The target was a thioredoxin from Bacteroidota.

Target sequence: MKYLRTNIQEIETAAELQKIINENENVMVCCGRMGPMCIPVYEIMEELEEEYDNVKFYSMAFDSPESNVIRSAPECRGFMGLPFTMYYKDGKVAKATTSIQSMPQVKANLDEYLS

Starting minibinder sequence: SEKLIERIVRMEPHFMKVLQDDMPGMSPEEIFEQIEKIFQMGPEAASIFLFGVKQQAEEEAEEANQ

Structure prediction before any mutation:
């Protein structure tokens, strides 16, 4: 069941997430809600999809039980605000961030960790 | 304008709850610090953020009345 009403493809299951990060070198997953801290990040991702054709962009619902693999990840320990944004390189977490992010912050992480 | 926004958030029904739902580990003071950072990102980011807070607060108010 899809929870997020964005133009970014939504990952619905933990198995789907694992398959995507194993099959693609560079994946960005924004795990959130349709709230005011998350929507600006989804919009940034929509804008960046064409510029970063080497990166696969996905969302995942924070309130879904299936996103526990992100919510409980060691890299997210101490995170206090949505969204939880994961940067996967070669099937492993290269970077995780919490809370709203700006366009420059997202681009810097894509350039540094998913190049 | 940060003090004005803090007063609005404290006065408007459901604004703080909407913000706390997206920032569940933060105190009110930490939430206001995040809002300040969002406004420093520029007027477009601030406008999108405030619109989203208002829209969700209206949904919360409608649910409370049912």

All structures and binding outcomes described here were computed, and none was measured.

## Trial 1: Asp22Trp and Gln34Tyr

Think of Asp22Trp with Gln34Tyr as a downgrade to predicted binding. These substitutions put large aromatic side chains on the binder's second and third helices. Neither the starting design nor the variant could be placed on the target with confidence, so there were no reliable contacts to explain the difference. The starting design remained the reference, the best design so far and the basis for the next trial.

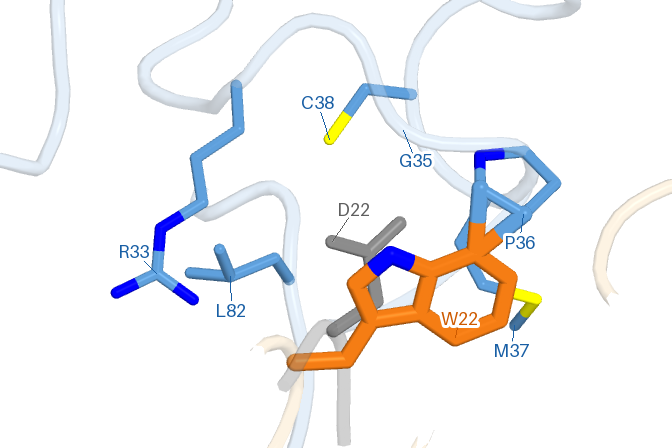
Asp22Trp is shown with the old side chain in gray, the new one in orange and target residues, including Gly35, Met37 and Leu82, in blue. In every panel, a dashed line is a polar contact in that particular model; only those that persist from model to model count as bonds in the text.

## Trial 2: Pro24Ala and Met26Arg

What Pro24Ala and Met26Arg did to predicted binding, relative to the reference, was reduce it. Both lay in the loop after the binder's second helix, where one removed a rigid proline and the other replaced a hydrophobic side chain with a charged one. The binder's placement was still uncertain, leaving the loss unexplained, and neither substitution was kept.

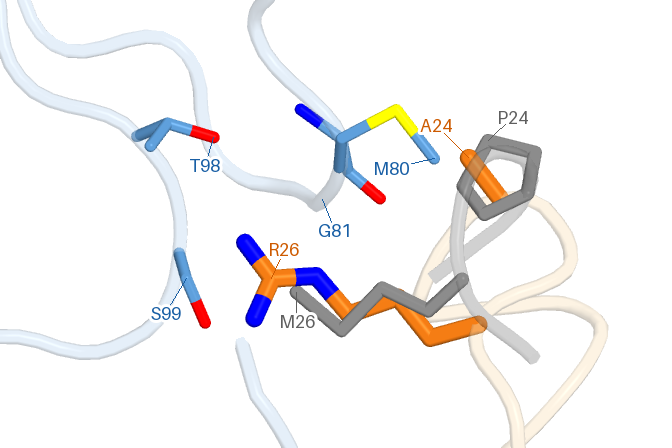
Pro24Ala and Met26Arg are shown with target Met80, Gly81, Thr98 and Ser99.

## Trial 3: Asp22Glu and Pro24Phe

With Asp22Glu and Pro24Phe, predicted binding went up. The binder now took up a well-defined position. Its Glu22 hydrogen-bonded to the backbone of target Gly35 and Met37, lay against both of them and Leu82, and made a main-chain hydrogen bond with Leu82. Binder Phe24 nestled against target Met80, Gly81, Leu82 and Phe84, with its backbone bonded to that of Met80.

Glutamate's extra methylene plausibly brought the carboxylate within reach of the target backbone, while the phenyl ring covered a hydrophobic patch. The trial could not divide the credit, and both substitutions entered the reference.

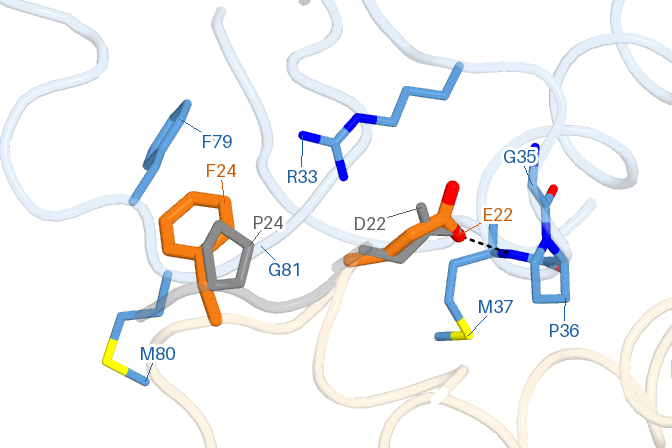
Asp22Glu and Pro24Phe are shown with target residues including Gly35, Met37, Met80 and Gly81.

## Trial 4: Phe24Met

Phe24Met is best read as a downgrade to modelled binding. In the reference, the ring of this loop residue had rested on target Met80, Gly81, Leu82 and Phe84; with methionine, the binder no longer docked convincingly. Methionine is also hydrophobic, so the patch probably favored the broad, rigid face of a ring over a flexible chain. Phe24 stayed.

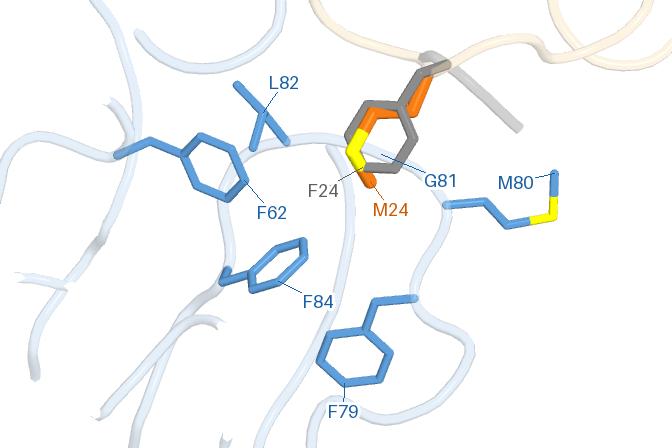
Phe24Met is shown with target residues including Phe62, Met80, Leu82 and Phe84.

## Trial 5: Ile38Met

The effect of Ile38Met was to reduce predicted binding relative to the reference. Ile38, on the binder's third helix, had leaned on target Ile100, whereas the variant gave no trustworthy arrangement of the complex. A compact, branched side chain may have held that contact better than a longer, more mobile one, though there were no new contacts to confirm this. The reference kept Ile38.

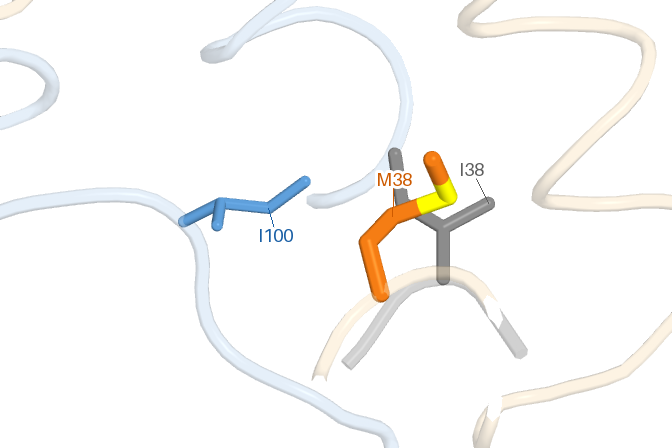
Ile38Met is shown with target Ile100.

## Trial 6: Ala45Leu

With Ala45Leu, computed binding went up sharply. Alanine at this site on the binder's fourth helix had made no consistent contact, but leucine reached target Pro40, Ile100 and Ser102. The interface also adjusted elsewhere: binder Ile48 gained contact with target Pro40, while binder Met23 let go of target Gly81, Leu82 and Ser99.

Leucine probably filled a largely nonpolar space between the target's Pro40 helix and Ile100 loop that a methyl group could not span. It was carried forward.

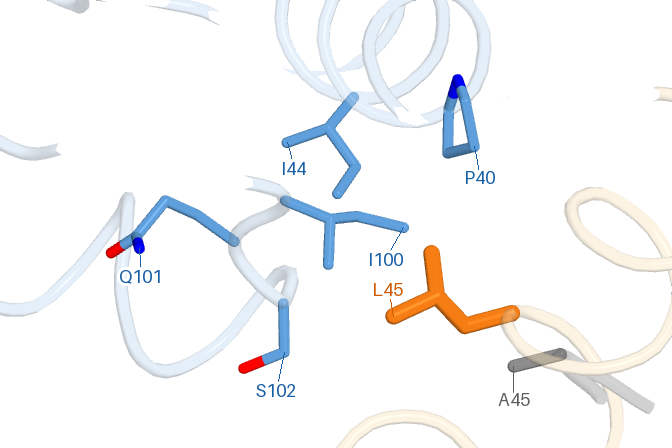
Ala45Leu is shown with target residues including Pro40, Ile100 and Ser102, with the old binder laid onto the new pose.

## Trial 7: Glu22Ile

Think of Glu22Ile as a large downgrade to predicted binding. Glu22 had tied the binder's second helix to the backbone of target Gly35 and Met37, and with isoleucine the complex lost its defined geometry. A hydrocarbon side chain cannot accept hydrogen bonds, which suggested that this site needed a polar partner as well as packing. Glu22 was retained.

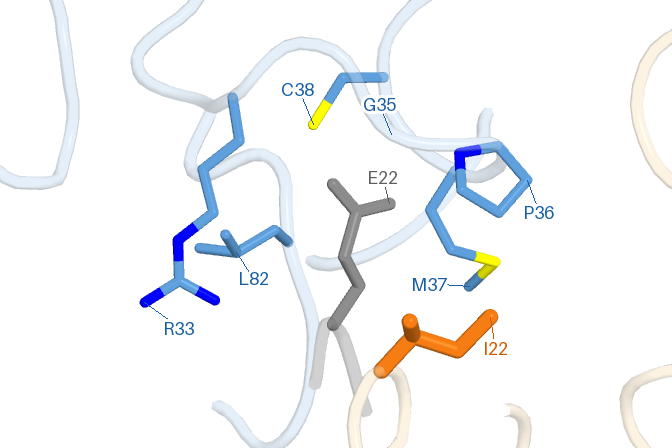
Glu22Ile is shown with target residues including Gly35, Pro36, Met37 and Leu82.

## Trial 8: Leu45Tyr

What Leu45Tyr did to modelled binding was reduce it greatly. Tyrosine still touched target Pro40, and it added contact with target Ile44 and a hydrogen bond to target Glu47, but it gave up Ile100 and Ser102. Binder Ile48 lost target Pro40, and binder Met23 returned to target Gly81, Leu82 and Ser99, undoing the adjustment that had come with leucine.

The ring was probably too long for the space leucine occupied, and the new hydrogen bond apparently did not compensate. Leu45 stayed in the reference.

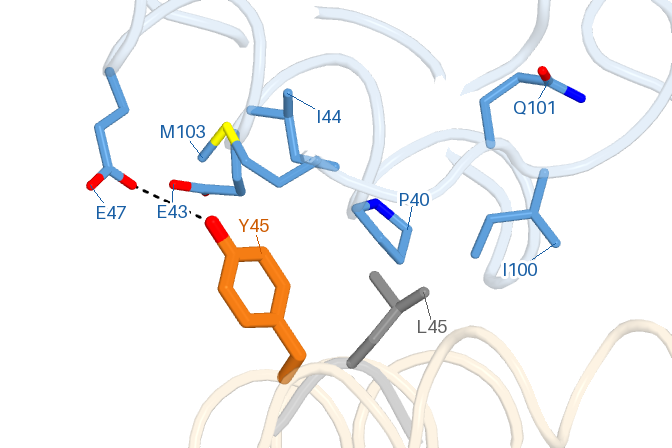
Leu45Tyr is shown with target residues including Pro40, Ile44, Glu47 and Ile100.

## Trial 9: Ile48Val and Val53Leu

For Ile48Val with Val53Leu, both on the binder's fourth helix, predicted binding rose. Val48 kept isoleucine's contacts with target Pro40 and Glu43 and added Ile39, while Leu53 sat against target Pro36 as valine had. A main-chain hydrogen bond between binder Gly25 and target Met80 was lost.

Trimming one side chain and lengthening the other may have seated the helix more snugly, but their separate contributions were unresolved. The pair was carried into the new reference.

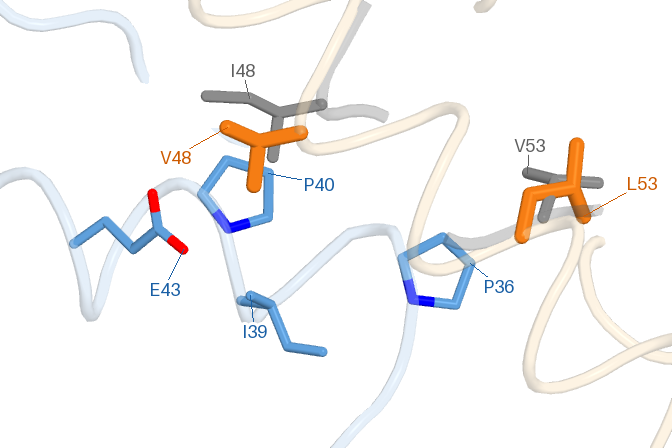
Ile48Val and Val53Leu are shown with target Pro36, Ile39, Pro40 and Glu43.

## Trial 10: Glu44Lys

Glu44Lys amounted to a neutral substitution for predicted binding. Glu44, on the binder's fourth helix, had no persistent partner on the target, and lysine formed a salt bridge with target Glu47. Such pairs often yield little, because their attraction is offset by the cost of shedding water and ordering a long side chain, and that may have happened here. The reference was unchanged.

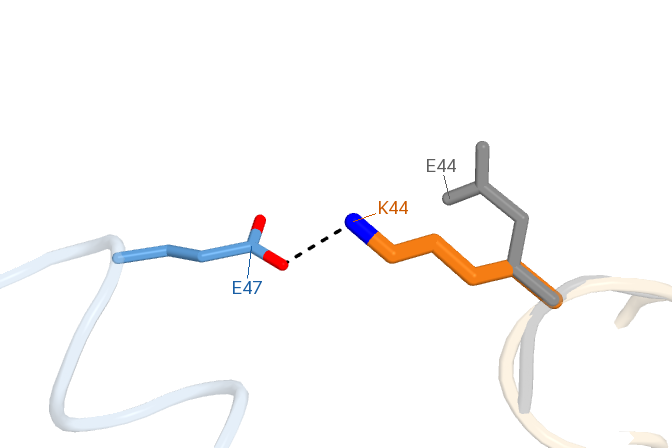
Glu44Lys is shown with target Glu47.

## Trial 11: Phe24Val and Ile38Leu

What Phe24Val and Ile38Leu did together was lower computed binding steeply. In the binder's loop, Val24 preserved the main-chain hydrogen bond to target Met80 but lost all the packing that the ring had by then made with Phe62, Met80, Gly81, Leu82 and Phe84. On the third helix, Leu38 held on to target Ile100 but lost Met37.

Uncovering the hydrophobic patch seemed the likelier cause, in keeping with Phe24Met, although position 38 had also proved sensitive and could have contributed. Both substitutions were dropped.

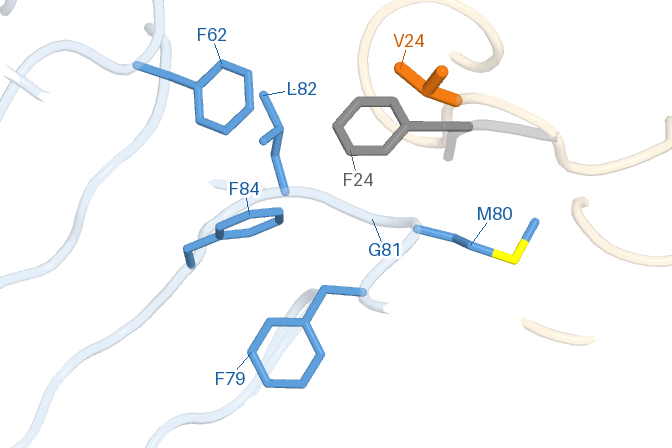
Phe24Val is shown with target residues including Phe62, Met80, Leu82 and Phe84.

## Trial 12: Glu22Arg and Met41Arg

With Glu22Arg and Met41Arg, predicted binding fell a long way. Glu22 had been hydrogen-bonded to the backbone of target Met37, and Met41, on the binder's third helix, had rested on target Ile100 and Ser102. The variant could not be positioned reliably.

Arginine's side chain donates hydrogen bonds where glutamate's accepts them, and at position 41 it would bring a charge up to a mostly nonpolar contact. Either mismatch could have been responsible, and neither substitution was kept.

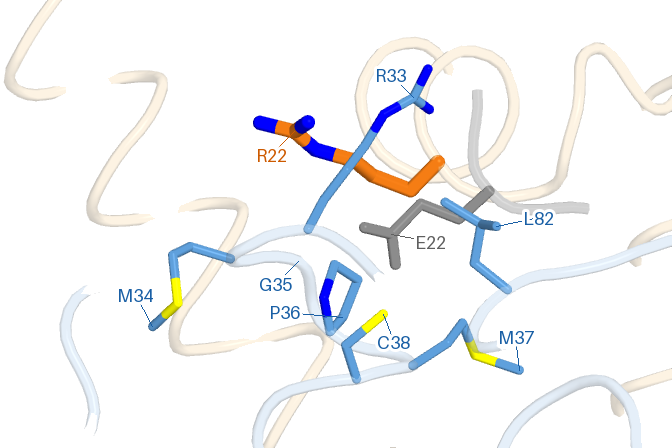
Glu22Arg is shown with target residues including Arg33, Gly35, Met37 and Leu82.

## Trial 13: Glu22Gln

Think of Glu22Gln as a step down in expected binding. Glutamine kept the main-chain hydrogen bond with target Leu82 and lay against Pro36 and Met37, but the bond to the Met37 backbone disappeared, as did the packing with Gly35 and Leu82.

Because the two side chains are nearly the same size, the comparison pointed to the charged carboxylate, generally a stronger acceptor for backbone NH groups than a neutral amide. The binder kept Glu22.

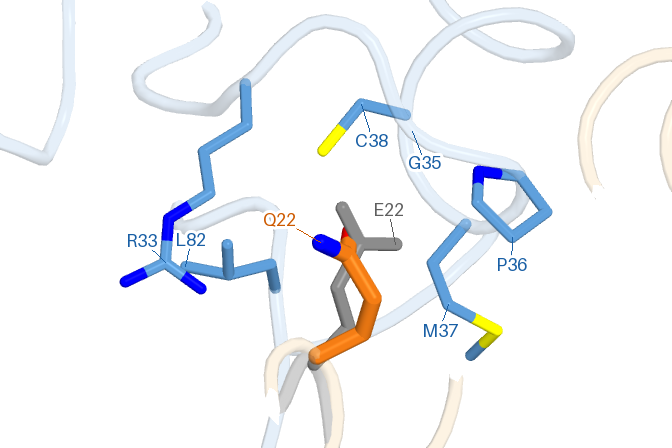
Glu22Gln is shown with target residues including Gly35, Pro36, Met37 and Leu82.

## Trial 14: Gln56Asn

What Gln56Asn did to predicted binding, relative to the reference, was improve it. Both amides reached from the binder's fourth helix to hydrogen-bond with the backbone of target Met34, and asparagine gave up glutamine's contact with target Gly35. The contacts alone did not explain the gain, though a shorter side chain may have made the same bond with less loss of freedom. Asn56 joined the reference.

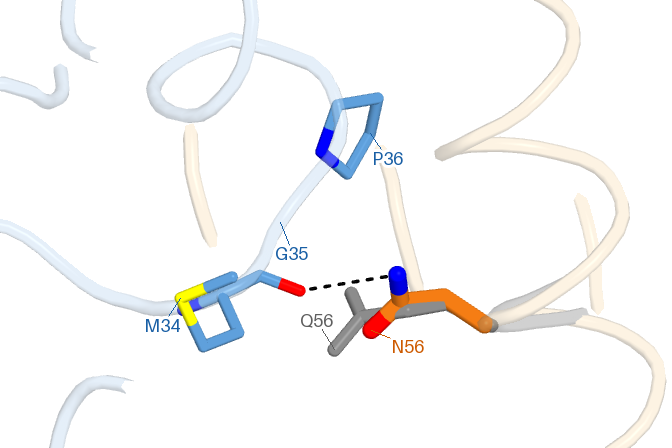
Gln56Asn is shown with target Met34, Gly35 and Pro36.

## Trial 15: Val48Glu and Leu53Gly

For Val48Glu with Leu53Gly, modelled binding went down. Glu48 touched target Pro40 but no longer Ile39 or Glu43, and Gly53 lost target Pro36. Elsewhere, binder Phe24 lost its main-chain bond to target Met80, and binder Met41 and Leu45 came away from target Ile100 and Pro40, respectively. New contacts from binder Phe15, Leu19 and Glu22 to target Pro36, Met37 and Gly35, in that order, suggested that the binder had shifted.

Glutamate may have been repelled by target Glu43, while glycine removed a packing side chain and tends to destabilize helices. The effects could not be separated, and the reference stood.

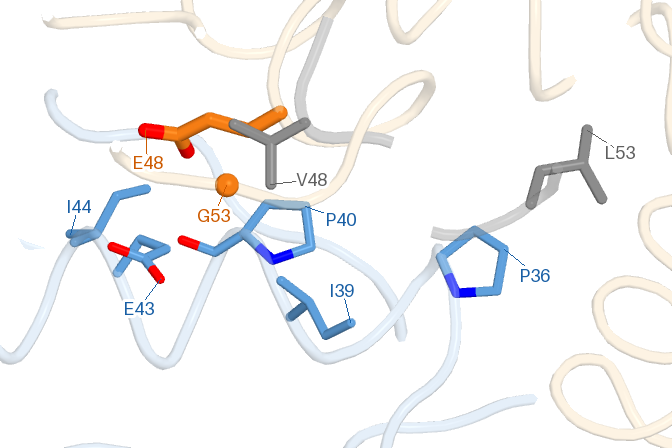
Val48Glu and Leu53Gly are shown with target residues including Pro36, Ile39, Pro40 and Glu43.

## Trial 16: Ile38Val and Val48Ile

Think of Ile38Val with Val48Ile as neutral for predicted binding. Binder Val38 kept target Ile100 but lost Met37, binder Ile48 met target Ile39, Pro40 and Glu43 just as valine had, and binder Leu45 picked up target Ile44. Both exchanges preserved a branched hydrophobic side chain, so either each was tolerated or their effects cancelled. Neither was carried forward.

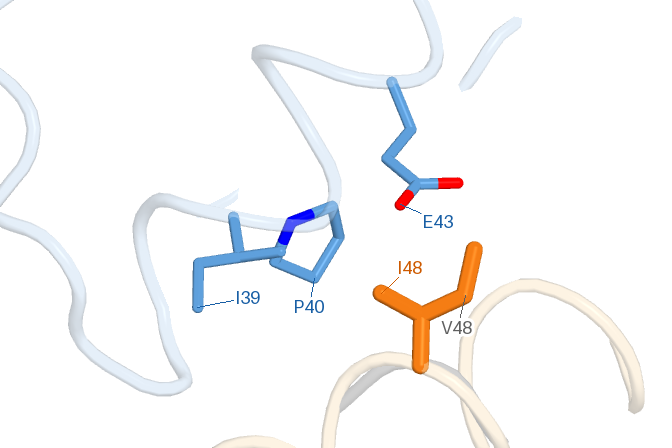
Val48Ile is shown with target Ile39, Pro40 and Glu43.

## The best design and what the target favored

The best design carried Asp22Glu, Pro24Phe, Ala45Leu, Ile48Val, Val53Leu and Gln56Asn. It was predicted to bind far better than the starting design, through a confidently modelled interface.

Final sequence: SEKLIERIVRMEPHFMKVLQDEMFGMSPEEIFEQIEKIFQMGPELASVFLFGLKQNAEEEAEEANQ

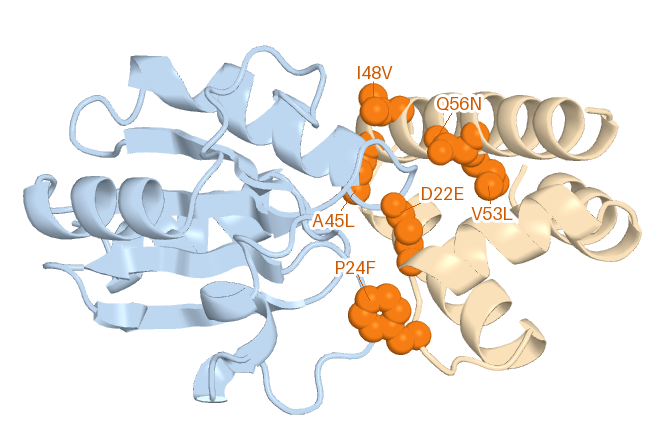
The whole final complex is shown with the target in pale blue, the binder in pale orange and the side chains that differ from the start as orange spheres.

The predictions favored a binder that combined hydrogen bonds to the target's loop backbones with closely fitted hydrophobic packing. On the polar side, they preferred glutamate at binder position 22, bonded to the backbone of target Met37, and asparagine over glutamine at position 56, bonded to that of Met34. For packing, they favored phenylalanine at position 24, against target Phe62, Met80, Leu82 and Phe84, and leucine at position 45, spanning target Pro40 and Ile100. Hydrophobic side chains completed the surface, with binder Ile38 and Met41 on target Ile100, binder Val48 on target Ile39 and Pro40, and binder Phe49 and Leu53 on target Pro36.

The predictions argued against giving up the carboxylate at binder position 22 or the ring at 24, against methionine at 38, and against either a small alanine or a bulky tyrosine at 45. Charges at 41 or 48 and glycine at 53 also looked unfavorable, though each was seen only alongside another substitution. An added salt bridge to target Glu47 brought no predicted benefit, which suggested that the fit of the central side chains mattered more than extra polar contacts around them.